Researcher: The target is the bacterial UPF0237 protein DRQ17_07150.

Target sequence: MKQGRAILTAIGIDRPGIVAGISTELANMGINILGISQTIVSEYFAMIMLLELKGASHDFETIKSRMERVGDNLGAKIILQKEEIFQFMHRI

Starting minibinder: MSEKEKIIRFFLEFVKLFAEFFGMNEEDFEELAEAIIEIMEEGKDPSEFSEYVDKLADYLYDFLYERLN

Predicted starting complex, target first:
């Protein structure tokens, strides 16, 4: 079965519940979080997640659309991109 | 520290986070950091944080797409 990973980037104003909201929706779609990194400077936050899409109940475009909506509800910008876009950076 | 300075520092820390998470080579890291600085220096008022985020998102998409094609 073909496997895929994705990178979720979230940027916004830091506030409680952002990680929980994102993680809950990912879990509802059967998506496993393989890694998380975040930084906070003043009131601003950024987070990057590595996601495993094998087992997801939806296709990539649906996942992207739903996560962007979750971001809108949380006041955060969510950017979802397939991992293959980033694999070039590791080869050099 | 002014509001603009806070936003600039945030985006530079984001570049560092991004680069460390993906293991970016030094040349790609410097290119991304320079682009973010230019975007921030063209802005007039940091109260438009969401606009800077949107510009960054557009730039990241184009930057990575360019590297793959």

All structures and outcomes here are computed predictions, not experimental measurements.

What happens when binder Phe10 goes to Ala and Val53 to Leu? Phe10, in helix 1, lies against target Ile11, Val41, Tyr44, Phe45 and Ala46; Val53, in helix 3, meets target Ile11 and Lys77.

Modeller: The variant scores far below the start, with no reliable pose. Losing the large ring probably empties a hydrophobic patch, though Leu53 may contribute.

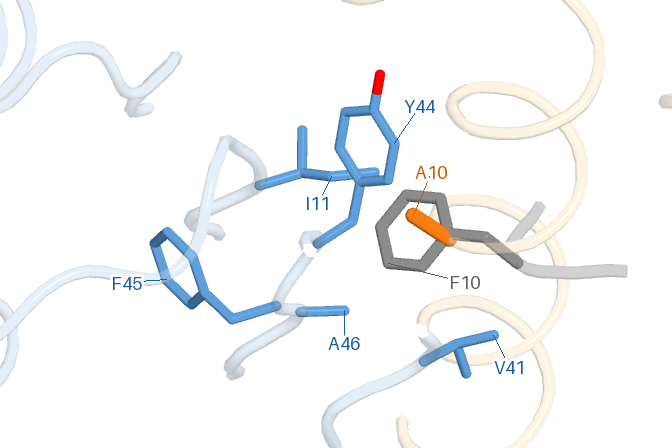
Phe10 to Ala, with the old side chain gray, the new one orange and target residues, including Ile11 and Tyr44, blue. In every panel, a dashed line is a polar contact in that particular model; the description keeps to bonds found in a majority of the models.

Researcher: What about Leu17 to Met with Phe21 to Tyr, in helix 1? Leu17 covers target Ser37 through Thr39, Ala46 and Ile48; Phe21 touches Ser37, Ile48 and Leu50.

Modeller: The pair is predicted to be harmless but no improvement, so the start remains the current lead. Met17, also hydrophobic, preserves leucine's contacts, while Tyr21 retains only target Ile48.

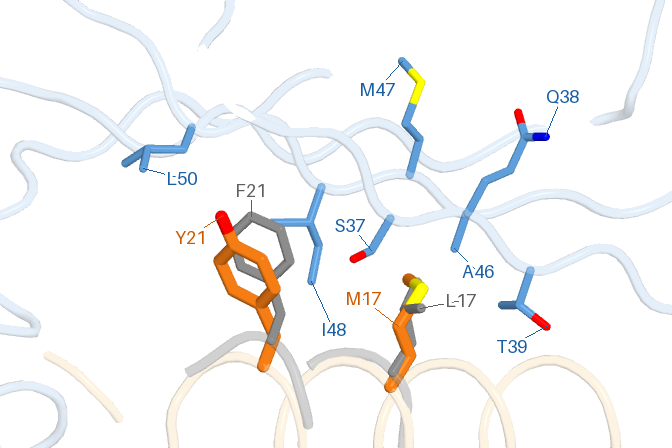
Leu17 to Met and Phe21 to Tyr beside target Ser37, Ile48 and Leu50.

Researcher: And Phe21 to Tyr alone?

Modeller: That scores below the start and cannot be placed confidently. The hydroxyl may suit this largely nonpolar surface poorly, a cost Met17 apparently offsets.

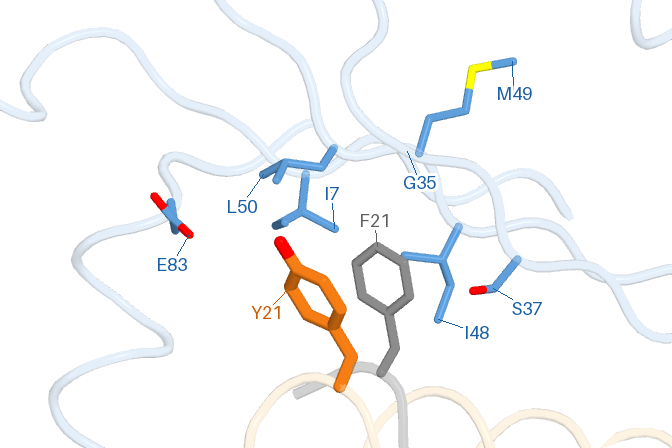
Phe21 to Tyr near target Ser37, Ile48 and Leu50.

Researcher: How do Lys6 to Arg and Met24 to Leu fare? Lys6, in helix 1, grazes target Ser42, Glu43 and Tyr44; Met24, in a loop, brushes target Met89.

Modeller: They are predicted to be helpful, giving a new lead. Arg6 rests on target Ser42 and forms a salt bridge with Glu43, while Leu24 still only brushes Met89. Binder Tyr61 also gains a hydrogen bond to target Thr9. Charge pairing may help, but neither swap is isolated.

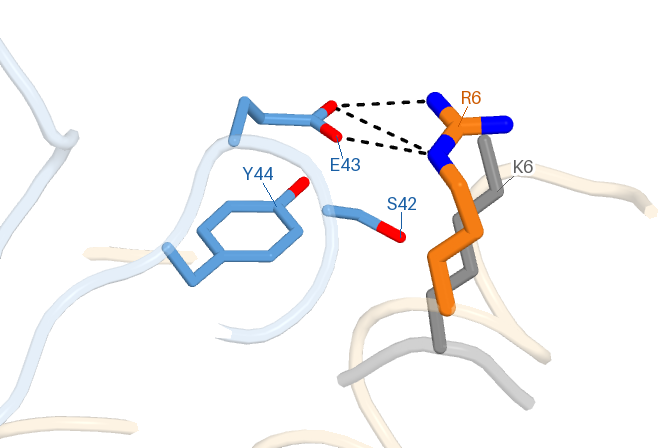
Lys6 to Arg beside target Ser42, Glu43 and Tyr44.

Researcher: What about Glu13 to Asp with Phe49 to Ile? Glu13, in helix 1, touches target Val41; Phe49, in helix 3, covers target Gly12, Ile13 and Tyr44.

Modeller: This falls far below the current lead, without a dependable pose. Both replacements have less reach, and a flat ring may fit over glycine better than a branched chain does.

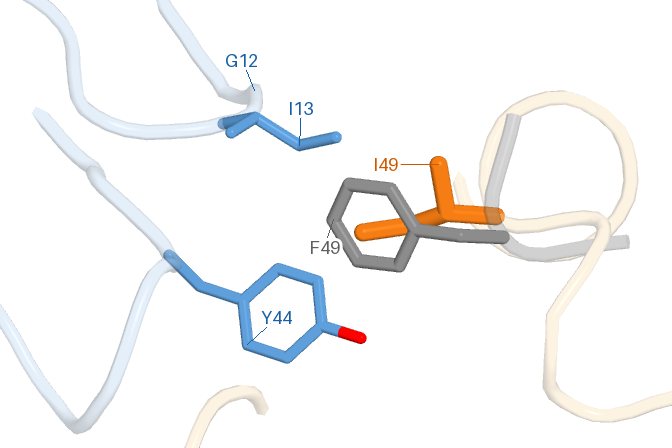
Phe49 to Ile near target Gly12, Ile13 and Tyr44.

Researcher: Suppose Arg6, paired with target Glu43, returns to Lys, and Leu17, now on target Ser37, Gln38 and Ile48, goes to Ile?

Modeller: The variant scores level with the current lead and is not kept. Lys6 lacks the salt bridge, and Ile17 trades target Ser37 for Thr39. The bridge therefore seems dispensable in this combination.

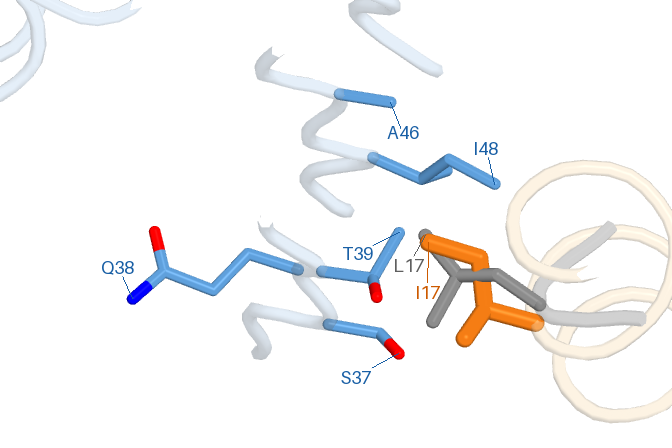
Leu17 to Ile beside target Gln38, Thr39 and Ile48.

Researcher: What of Phe22 to Leu with Arg67 to Lys? Phe22, in helix 1, touches target Ile7; Arg67, in helix 3, has no lasting contact.

Modeller: This is predicted to bind more tightly and becomes the current lead. Leu22 keeps target Ile7, Lys67 stays free, and binder Phe21 shifts from target Ile7 toward Gly35 and Ile36. A smaller neighbour may let that ring settle, though the swaps are not separated.

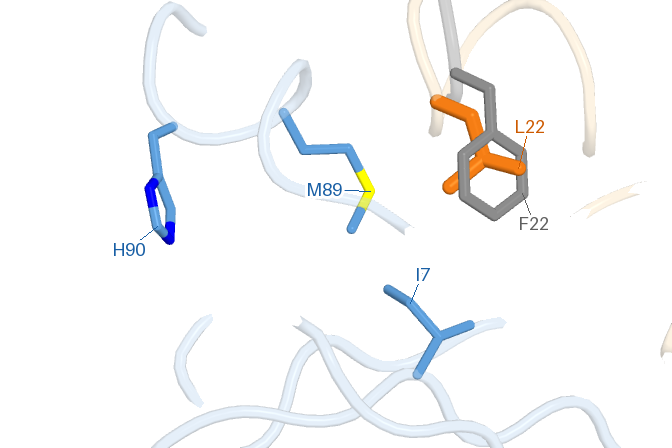
Phe22 to Leu near target Ile7, Met89 and His90.

Researcher: And Arg6 to Trp, where arginine meets target Ser42 and Glu43?

Modeller: It is predicted to be very harmful, and no trustworthy pose emerges. This polar loop probably accommodates flexible, positive Arg or Lys better than a bulky, neutral ring.

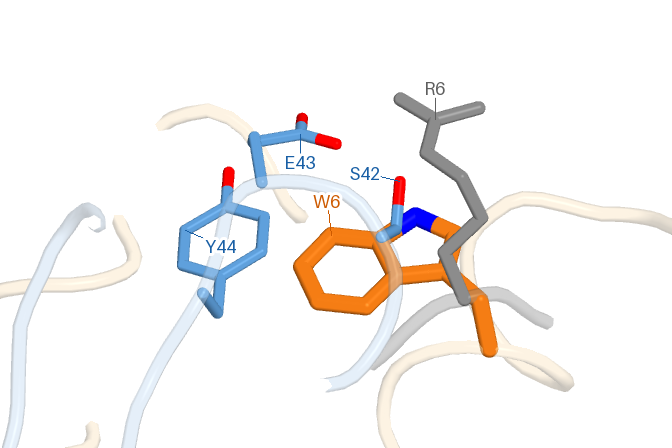
Arg6 to Trp beside target Ser42, Glu43 and Tyr44.

Researcher: What does Phe21 to Tyr do now that the ring spans target Gly35 through Ser37 and Ile48 through Leu50?

Modeller: It scores far below the current lead. Tyr21 touches only target Ile7 and Ile48. Burying a hydroxyl without a partner is costly, which may push the ring from its seat.

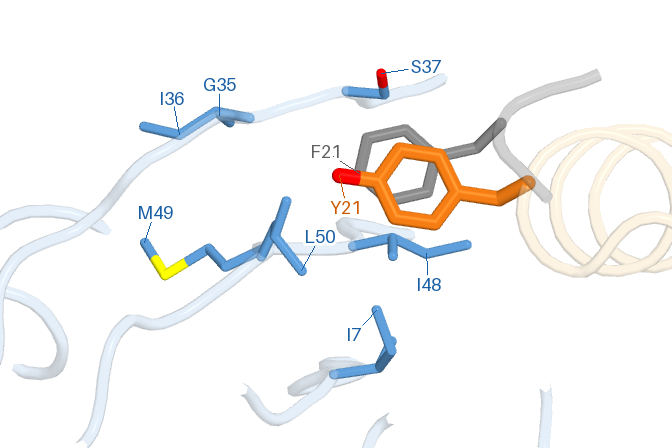
Phe21 to Tyr among target Ile7, Gly35, Ile48 and Leu50.

Researcher: How about Phe10 to Tyr with Leu22 to Tyr? Phe10 occupies the patch around target Ile11 and Tyr44, and Leu22 meets target Ile7.

Modeller: Predicted binding is much weaker, and the placement is uncertain. Both swaps add size and polarity at hydrophobic contacts, so either could be responsible.

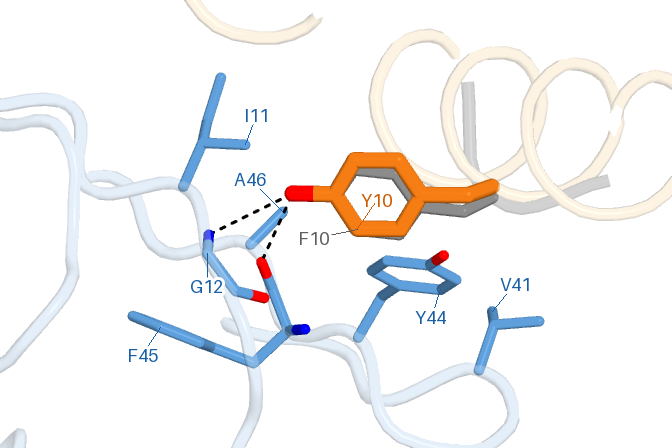
Phe10 to Tyr near target Ile11, Val41 and Tyr44.

Researcher: And Phe49 to Gln, over target Gly12, Ile13 and Tyr44?

Modeller: That swap alone is predicted to be very harmful, leaving no reliable pose. Taken with the Ile49 variant, it suggests this site needs a broad aromatic face.

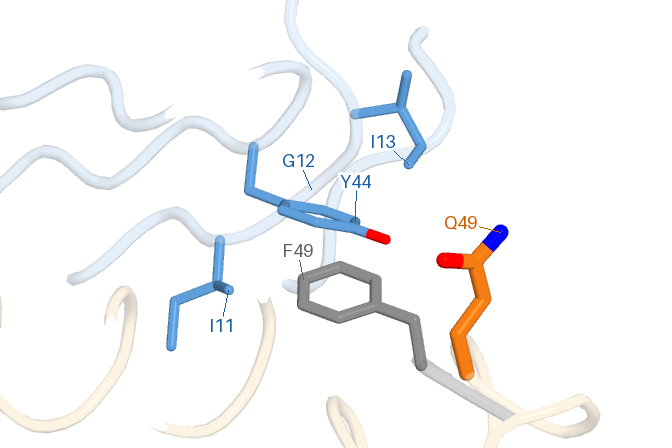
Phe49 to Gln, laid onto the earlier design's pose, near target Gly12, Ile13 and Tyr44.

Researcher: What about Glu20 to Gly with Ala57 to Leu? Glu20, in helix 1, has no regular partner; Ala57, in helix 3, touches target Lys77 and Ile79.

Modeller: The variant scores below the current lead. Leu57 keeps those contacts and adds target Ile11, but binder Leu17 loses target Ala46 and binder Phe21 loses target Ile36. Leucine may crowd the interface, or glycine may destabilize its helix.

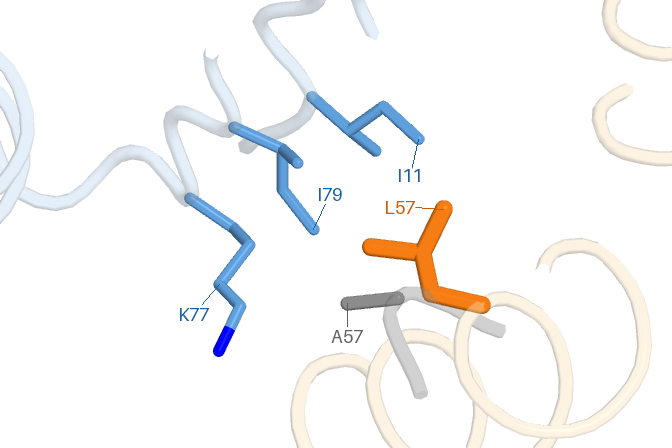
Ala57 to Leu beside target Ile11, Lys77 and Ile79.

Researcher: And Leu64 to Asp, in helix 3, where leucine now has no persistent target contact?

Modeller: Tighter binding is predicted, making this the current lead. Asp64 hydrogen-bonds to target Gln81 and touches Ile85, while binder Phe18 and Leu22 gain target Phe86. A polar group with a partner plausibly serves better than an idle hydrophobic one.

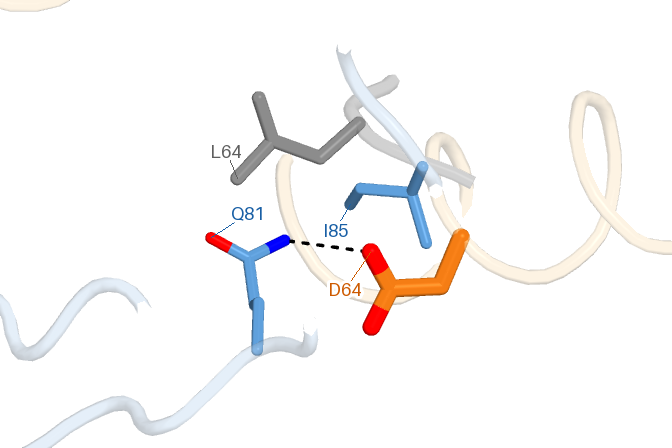
Leu64 to Asp near target Gln81 and Ile85, with the old binder laid onto the new pose.

Researcher: What of Leu17 to Met with Glu42 to Asp? Leu17 lies along target Ser37 through Thr39 and Ile48; binder Glu42, in helix 2, has no steady partner.

Modeller: Predicted binding is essentially unchanged, and neither swap is kept. Met17 adds target Ala46 and Met47, and Asp42 stays unengaged. Extra contacts need not bring a gain.

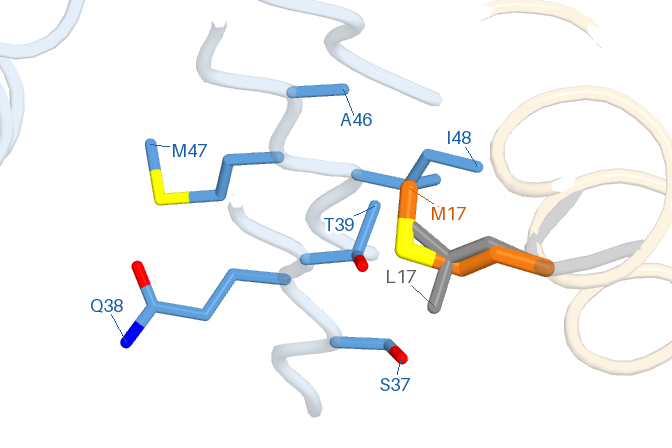
Leu17 to Met beside target Thr39, Ala46, Met47 and Ile48.

Researcher: How do Leu24 to Ala and Leu60 to Phe fare? Leu24 now rests on target Met89; Leu60, in helix 3, touches target Ile79 and makes a backbone hydrogen bond to Gln81.

Modeller: Together they are predicted to be harmful. Both nonpolar contacts survive, but the hydrogen bond disappears. The larger ring may displace the backbone, though shortening residue 24 could also matter.

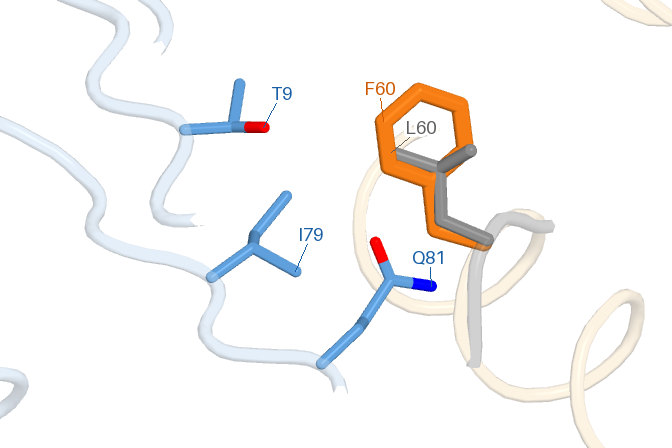
Leu60 to Phe near target Thr9, Ile79 and Gln81.

Researcher: And Ile7 to Val with Leu17 to Val? Binder Ile7, in helix 1, meets target Tyr44, and Leu17 has the same strand contacts.

Modeller: The pair is predicted to be harmless, and the current lead stays. Val7 keeps target Tyr44, while Val17 touches only Thr39. Both positions seem to tolerate smaller hydrophobic residues.

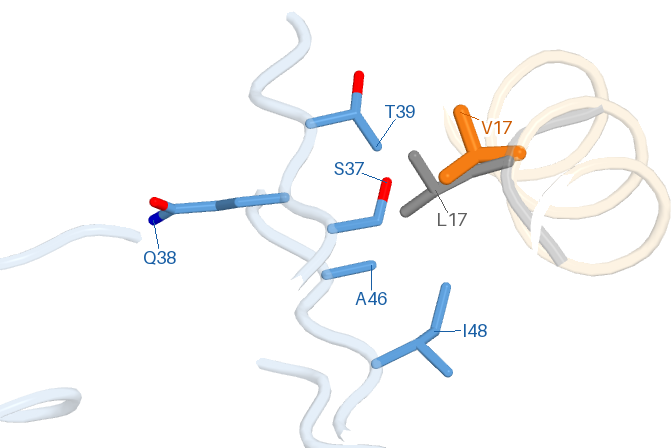
Leu17 to Val beside target Ser37, Thr39 and Ile48.

Researcher: What about Phe10 to Ala with Asp64 to Ala? Phe10 fills its usual patch, and Asp64 meets target Gln81 and Ile85.

Modeller: This scores far below the current lead, and the pose shifts. Ala10 retains only target Val41 and Tyr44; Ala64 loses the hydrogen bond and touches target Phe86. The missing ring is a likely cause, but both losses may count.

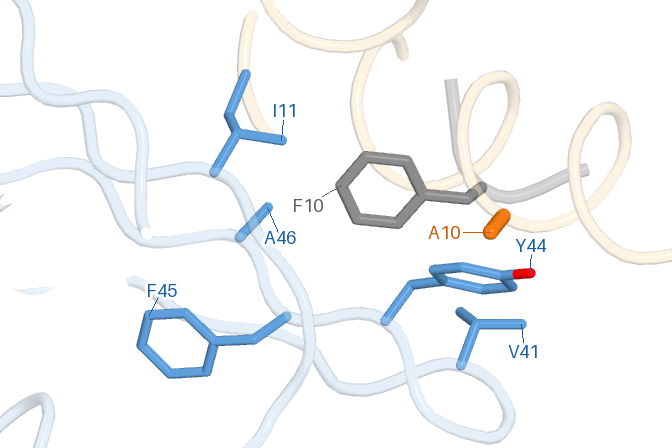
Phe10 to Ala near target Ile11, Val41 and Tyr44.

Researcher: And Tyr61 to Asn with Phe63 to Met, in helix 3? Tyr61 lies against target Lys64, Ile79 and Gln81 and hydrogen-bonds to the Leu80 backbone; Phe63 touches target Phe86 and Met89.

Modeller: The variant scores above the current lead and replaces it. Asn61 hydrogen-bonds to target Lys64, and Met63 keeps target Phe86. A small amide may suit that lysine, but the otherwise reduced contacts do not clearly explain the gain.

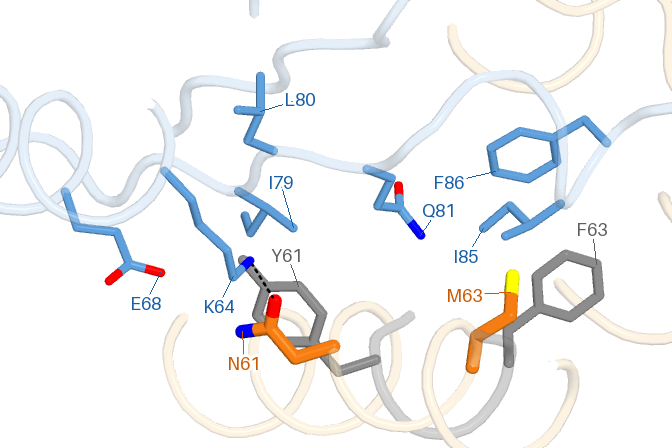
Tyr61 to Asn and Phe63 to Met near target Lys64, Gln81 and Phe86.

Researcher: Which design is best overall?

Modeller: That one, which scores far above the start and has a confidently predicted interface. It carries Lys6 to Arg, Phe22 to Leu, Met24 to Leu, Tyr61 to Asn, Phe63 to Met, Leu64 to Asp and Arg67 to Lys.

Final sequence: MSEKERIIRFFLEFVKLFAEFLGLNEEDFEELAEAIIEIMEEGKDPSEFSEYVDKLADYLNDMDYEKLN

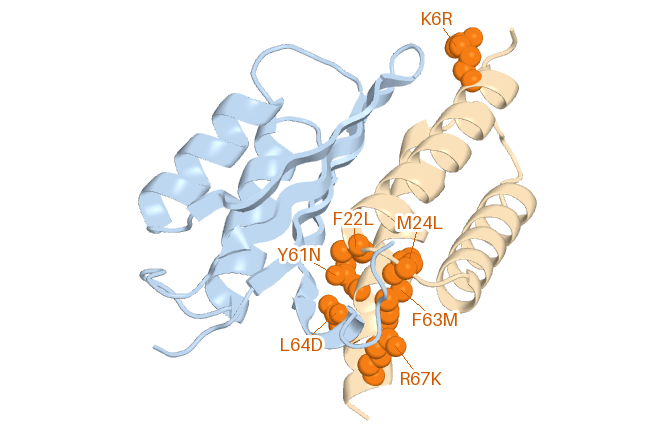
The final complex, with the target pale blue, the binder pale orange and side chains that differ from the start as orange spheres.

Researcher: What does this target want from a binder?

Modeller: The predictions favor hydrophobic faces on helices 1 and 3 laid across the target's strands. Binder Phe21 and Phe49 have the clearest support as anchors, and Phe10 probably joins them, although it only changes alongside other residues. Binder Phe14 and Phe18 extend that surface, position 17 accepts several nonpolar side chains, and Leu suits position 22.

Around this core, they favor a flexible positive residue at binder position 6 and small polar ones at 61 and 64. Asp64 helps on its own, though its hydrogen bond to target Gln81 is absent from the final model.

They disfavor Trp at 6, Tyr at 21 and loss of the ring at 49. With less certainty, because the swaps come in pairs, they also disfavor Ala or Tyr at 10 and extra bulk at 57 or 60.